# Helical minibinder contacts with an Anaerosporobacter redox disulfide domain protein

The target is a hybrid cluster protein-associated redox disulfide domain-containing protein from Anaerosporobacter, possibly just one domain of it.

Target sequence: MCMNTIMNYEDEITEQSIISDIIKHHPENADVLLMAGMHCVSCPSSRSETLEEACAVHGLDLDLILSQLL

Starting binder, 84 residues: SNPEARARLNSEVMRVKERILEEAEDVEEEEVEDVVEDFREEMLRRVADMEASPAIIARYIRIGAAFLGMRLRQQIARRRARRQ

Backbone model:
């Protein structure tokens, strides 16, 4: 693990991932966040929040969103 | 063209979802599943001529339906909170 760095799965999205990084990770992720009701995906303040923080602010189901992100 | 097809599909999901949410001012918890089914039916009509794979279409409709249900419940909760 520590010595064998494979780029697969090391880029998995977590509750601590930043919104802007999630969108860069895969284009469909912006679609998922918008469909989830995160209307401020393009807002400056949302871009610097973790997924967990954004879900708390918007009252969104963190686990449901995580299950849909790529 | 995958990116353009996905963008159009996402736009339609968002448009239909937001319209339903605007019309759902008096929707009760017991009606949420019926409203979500109306969303699915309307989406199936709108995507008939889109150039996205059936798998992508099914995925976006399923995601949209799940989140519409969540948004409806939040809207219900927000209505109840406004009684303060």
């Amino acid at each position: 693990m520590c010595m064998n760095t494979i780029m697969n799965y090391e880029d998995e999205i977590t509750e601590q991932s930043i919104i802007s990084d999630i969108i860069k990770h895969h284009p469909e992720n912006a679609d998922v966040l918008l469909m989830a009701g995160m209307h401020c995906v393009s807002c400056p303040s949302s871009r610097s929040e973790t997924l967990e923080e954004a879900c708390a602010v918007h009252g969104l189901d963190l686990d449901l969103i995580l299950s849909q992100l790529l | 063209s995958n990116p353009e097809a996905r963008a159009r599909l996402n736009s339609e999901v968002m448009r239909v979802k937001e319209r339903i949410l605007e019309e759902a001012e008096d929707v009760e918890e017991e009606e949420v599943e019926d409203v979500v089914e109306d969303f699915r039916e309307e989406m199936l009509r709108r995507v008939a001529d889109m150039e996205a794979s059936p798998a992508i279409i099914a995925r976006y409709i399923r995601i949209g339906a799940a989140f519409l249900g969540m948004r409806l419940r939040q809207q219900i909760a927000r209505r109840r909170a406004r009684r303060q």

The site spans two largely helical stretches of the target, roughly Glu28 to Ala36 and Asp61 to Leu70, and the binder meets it with helices 1 and 3. All structures and outcomes here are computed, and none comes from an assay.

## Along helices 1 and 3

The first candidate has glutamine in place of the binder's Arg59, lysine in place of Arg71 and phenylalanine in place of Gln74. It underperforms the starting design badly in silico, with no reliable pose. Of these residues only Arg59 has steady contacts, a hydrogen bond to the target's Gln68 backbone and packing against its Leu70, so that edit is a plausible cause.

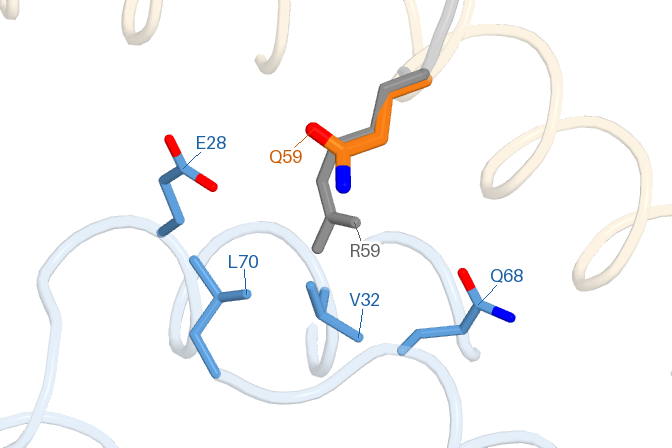
Glutamine in place of Arg59, overlaid on the earlier pose near target Glu28, Gln68 and Leu70, with old side chains gray, new ones orange and target residues blue. Dashes in these pictures mark polar contacts in a single prediction; a bond that most other predictions lack is treated as absent in the text.

With alanine in place of Arg6, histidine in place of Arg59, proline in place of Met70 and arginine in place of Gln74, predicted affinity decreases sharply. The complex is too uncertain to interpret. Originally Arg6 lies against the target's Glu28 and Met70 against its Asp61 and Leu64; proline may also disrupt helix 3.

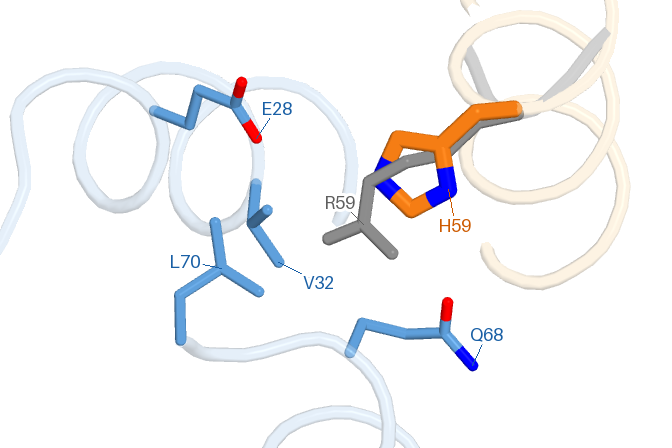
Histidine in place of Arg59, overlaid on the earlier pose near target Glu28, Gln68 and Leu70.

Another candidate combines valine in place of Glu18, valine in place of Arg59 and aspartate in place of Phe67. It greatly underperforms in silico and finds no dependable placement. Phe67 sits among the target's Met35, Ala36, Leu64, Ile65 and Gln68, mostly nonpolar surroundings where a charge is probably costly, though Arg59 is also gone.

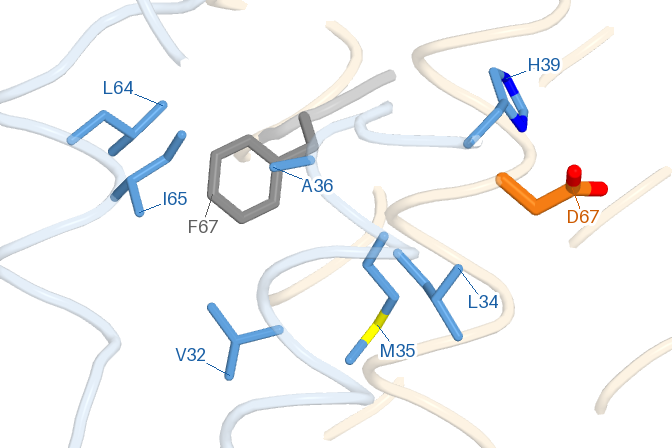
Aspartate in place of Phe67, overlaid on the earlier pose near target Met35, Ala36 and Leu64.

Proline in place of Met14, glutamate in place of Arg71 and asparagine in place of Gln74 bring a large decrease in predicted affinity. No clear pose emerges. Met14 rests on the target's Leu34 and Met35, and proline could both remove that contact and bend helix 1.

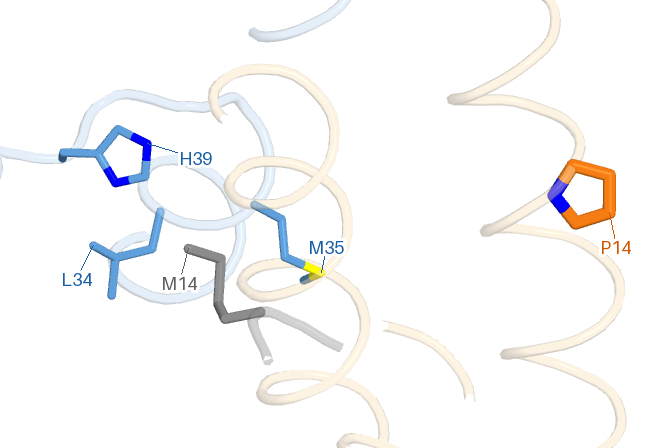
Proline in place of Met14, overlaid on the earlier pose near target Leu34 and Met35.

The next candidate carries valine in place of Arg6, leucine in place of Met14, aspartate in place of Glu18 and asparagine in place of Gln74. It heavily underperforms in silico, with its placement unresolved. Valine removes a positive charge beside the target's Glu28, but the four edits cannot be separated.

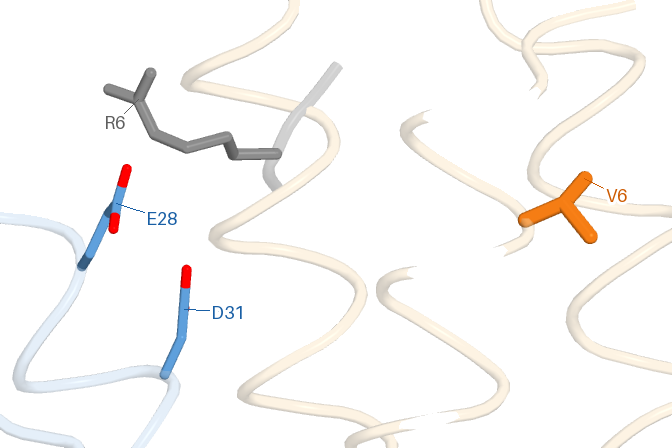
Valine in place of Arg6, overlaid on the earlier pose near target Glu28 and Asp31.

## Around the target's Met35

With glutamine in place of Lys17 as the only edit, predicted affinity increases greatly. Lysine only grazes the target's Met35, whereas glutamine hydrogen-bonds to its backbone. A neutral amide seems to suit this spot, and the candidate becomes the best design so far.

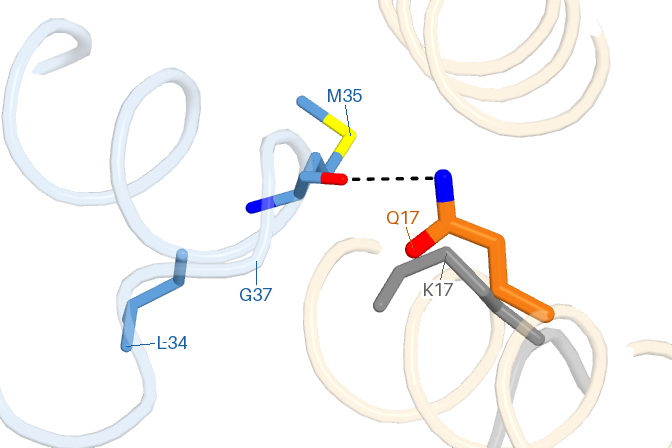
Glutamine in place of Lys17, near target Leu34, Met35 and Gly37.

Alanine in place of Gln17, aspartate in place of Glu18, tyrosine in place of Phe67 and phenylalanine in place of Met70 make a candidate that underperforms by far in silico. Its pose is unreliable. Alanine cannot form the new hydrogen bond, and the bulkier helix 3 residues may crowd the target's Leu64.

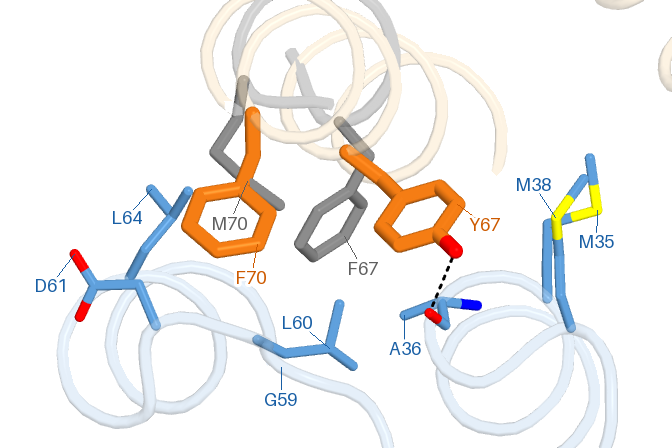
Tyrosine in place of Phe67 and phenylalanine in place of Met70, near target Met35, Asp61 and Leu64.

Predicted affinity decreases steeply with tyrosine in place of Asn10. Asparagine hydrogen-bonds to the target's Asp31, while tyrosine lies on its Leu34 and Met35 instead. The binder's Met14 loses contact with target Leu34 and Gln17 loses its hydrogen bond, suggesting that the large ring unseats helix 1.

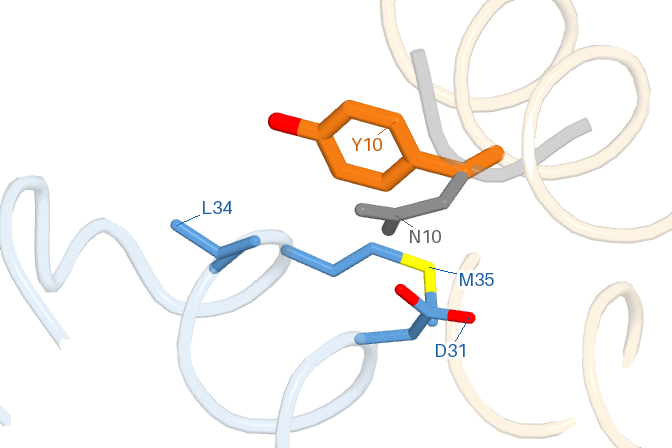
Tyrosine in place of Asn10, near target Asp31, Leu34 and Met35.

A candidate with leucine in place of Tyr60, leucine in place of Arg62 and tyrosine in place of Phe67 markedly underperforms in silico. It has no trustworthy pose. The leucines cannot reproduce the hydrogen bonds from Tyr60 to the target's Asp31 and from Arg62 to its Gln68, and tyrosine adds a hydroxyl to a largely nonpolar contact.

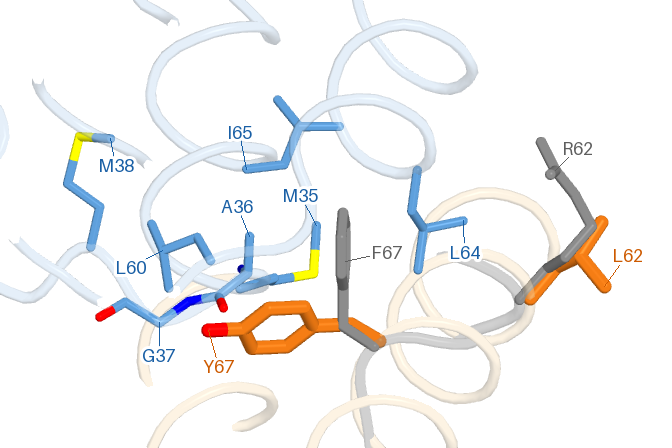
Tyrosine in place of Phe67 and leucine in place of Arg62, overlaid on the earlier pose near target Met35, Ala36 and Leu64.

For tyrosine in place of Met14, tyrosine in place of Gly64, asparagine in place of Phe67 and leucine in place of Arg71, the decrease in predicted affinity is large. The binder's position is left uncertain. Its Gly64 lies close to the target's Met35, perhaps leaving no room for a ring, and asparagine gives up Phe67's broad nonpolar surface.

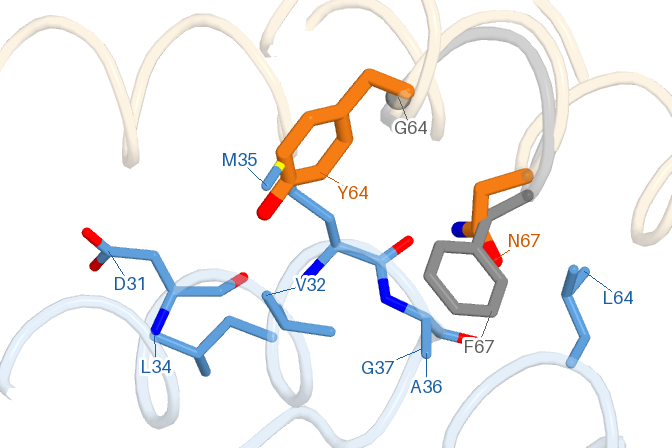
Asparagine in place of Phe67 and tyrosine in place of Gly64, overlaid on the earlier pose near target Val32, Met35 and Leu64.

## The rim of the interface

Leucine in place of Met14, leucine in place of Arg71 and asparagine in place of Gln74 together outperform the best design so far in silico, and all are kept. Leu14 preserves the packing on the target's Leu34 and Met35. Where arginine and glutamine only brush the surface, Leu71 settles on the target's Ala36 and Asn74 hydrogen-bonds to its Gly59 backbone. The binder's Met70 also gains target Ala36 and Leu60, and Arg59 gains target Glu28.

Shorter side chains may allow a closer fit, but no edit earns sole credit. Each appears in an earlier, poorer candidate, so the accompanying residues evidently matter.

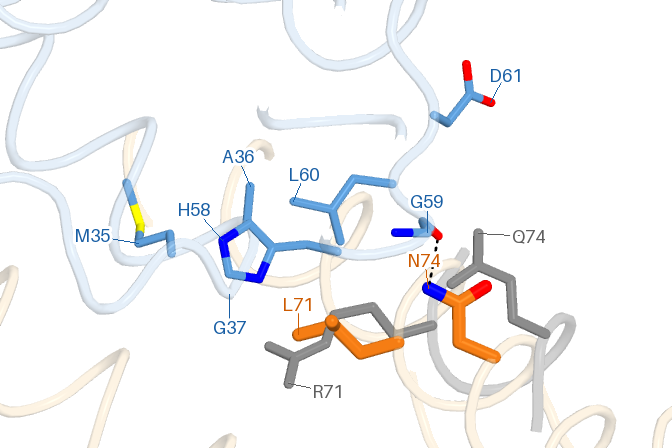
Leucine in place of Arg71 and asparagine in place of Gln74, near target Ala36, Gly59 and Asp61.

Isoleucine in place of Ala5 leaves predicted affinity essentially unchanged. Neither residue makes lasting contact with the target, and the edit is not carried forward.

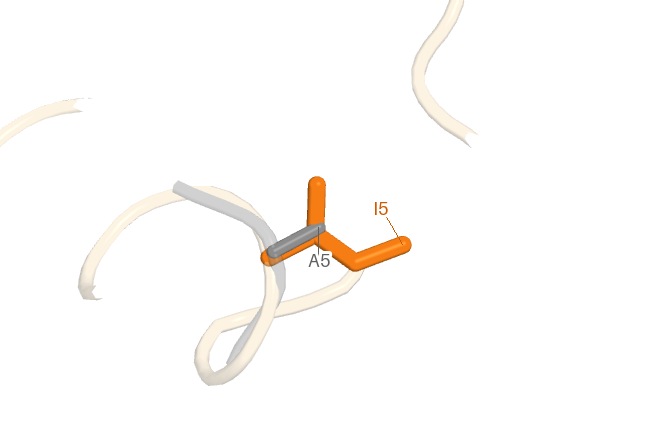
Isoleucine in place of Ala5, with no target residue near enough to draw.

With leucine in place of Asn10, leucine in place of Ile20, glutamate in place of Pro54 and tyrosine in place of Arg62, predicted affinity increases, giving a new best design so far. Leu10 trades the hydrogen bond to the target's Asp31 for packing on both Asp31 and Met35. Tyr62 loses arginine's hydrogen bond to target Gln68, Arg59 packs less against target Glu28, and binder positions 20 and 54 have no steady target contact. Leu10 is the likeliest contributor, adding nonpolar contact without tyrosine's bulk, though it is never tested alone.

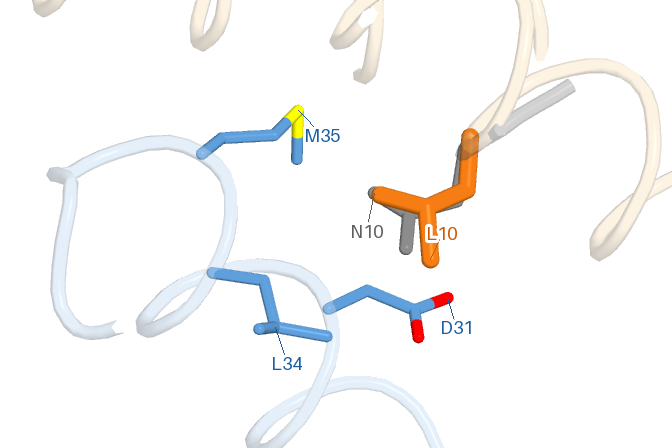
Leucine in place of Asn10, near target Asp31, Leu34 and Met35.

## Around the target's Ala36 and Leu64

Lysine in place of Arg6, leucine in place of Phe67, alanine in place of Met70 and serine in place of Asn74 decrease predicted affinity substantially. Leu67 no longer reaches the target's Val32, Ile65 or Gln68, and Ala70 retains only a faint touch on its Leu64. Lys6 shifts the salt bridge from target Asp31 to Glu28, and Ser74 bonds to the backbone of target His58 rather than Gly59. With polar contacts exchanged, the lost packing is the more likely cause.

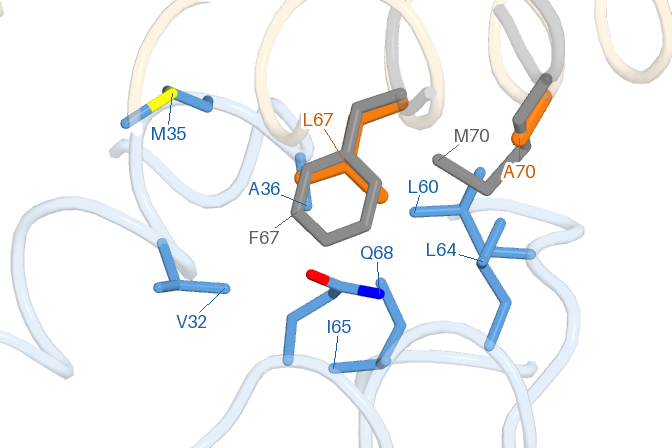
Leucine in place of Phe67 and alanine in place of Met70, near target Val32, Leu64, Ile65 and Gln68.

Tryptophan in place of Phe67, by itself, underperforms severely in silico. No convincing pose remains. The larger ring probably does not fit the space phenylalanine fills between the target's Met35 and Leu64.

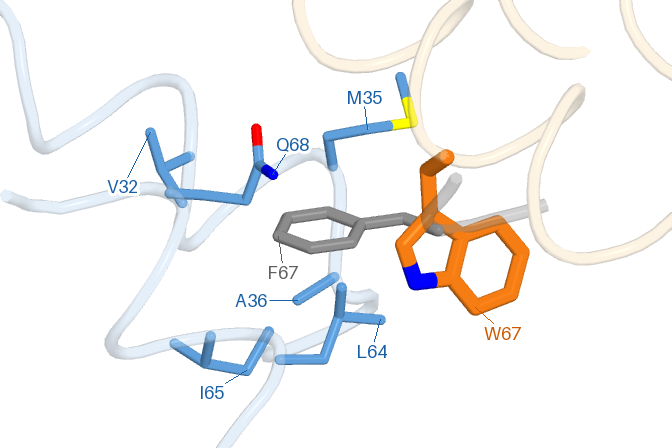
Tryptophan in place of Phe67, near target Val32, Met35, Leu64 and Ile65.

Glutamate in place of Phe67, also alone, causes a large decrease in predicted affinity. The pose is again doubtful, plausibly because a carboxylate has no partner among these nonpolar side chains. Across the substitutions tried, this position appears to need both phenylalanine's shape and its hydrophobicity.

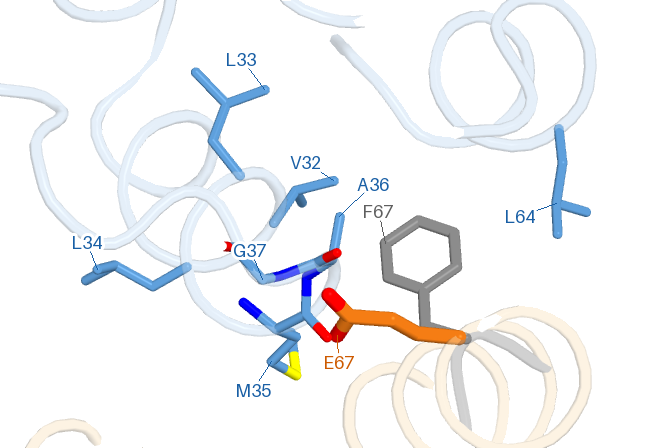
Glutamate in place of Phe67, overlaid on the earlier pose near target Val32, Met35 and Leu64.

A candidate with lysine in place of Arg6, isoleucine in place of Leu10, leucine in place of Met70 and glutamine in place of Leu71 strongly underperforms in silico. Ile10 keeps leucine's contacts, Lys6 pairs with target Glu28 instead of Asp31, and Gln71 swaps packing on target Ala36 for a backbone hydrogen bond. The binder's Leu70 misses the target's Ala36, Leu60 and Ile65, while Phe67 loses target Val32 and Gln68. Looser helix 3 packing may explain the result, though no edit is isolated.

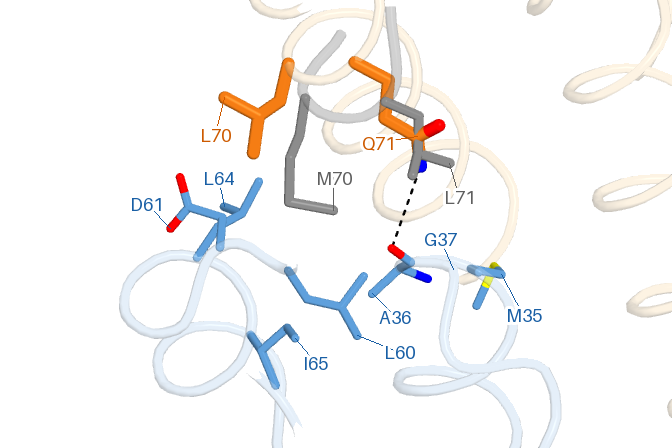
Leucine in place of Met70 and glutamine in place of Leu71, near target Ala36, Leu60, Leu64 and Ile65.

## What the target wants

The best design overall far outperforms the start in silico and has a confidently predicted interface. It carries Leu10, Leu14, Gln17, Leu20, Glu54, Tyr62, Leu71 and Asn74.

Its sequence: SNPEARARLLSEVLRVQERLLEEAEDVEEEEVEDVVEDFREEMLRRVADMEASEAIIARYIYIGAAFLGMLLRNQIARRRARRQ

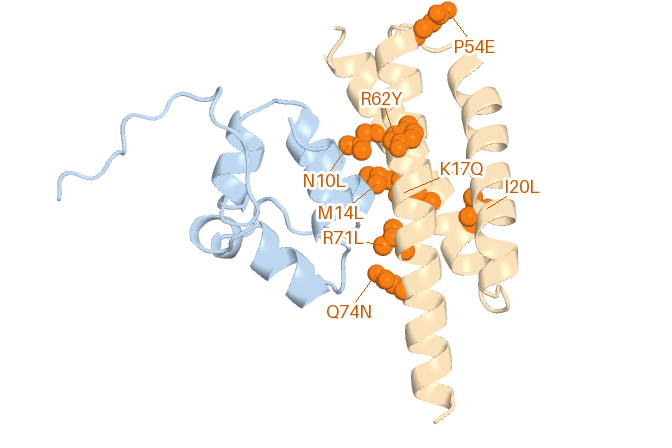
The final complex, with the target pale blue, the binder pale orange and side chains that differ from the start as orange spheres.

The predictions favor a nonpolar core around the target's Met35, Ala36 and Leu64. On the binder, that means phenylalanine at 67, a long, flexible methionine at 70, and aliphatic Leu10, Val13, Leu14, Ile63 and Leu71.

Around the core, they favor neutral amides that reach the target's backbone: Gln17 to Met35, the best-supported single edit, and Asn74 to Gly59. The target's acidic Glu28 and Asp31 are met by the binder's Arg59 and Arg6 through salt bridges, and by Tyr60, which hydrogen-bonds to Asp31.

The predictions most clearly disfavor tryptophan or a negative charge at binder position 67 and tyrosine at 10. Proline within the contact helices, and replacing Arg6, Arg59, Tyr60 or Met70, also look unfavorable, though that evidence comes only from combined edits.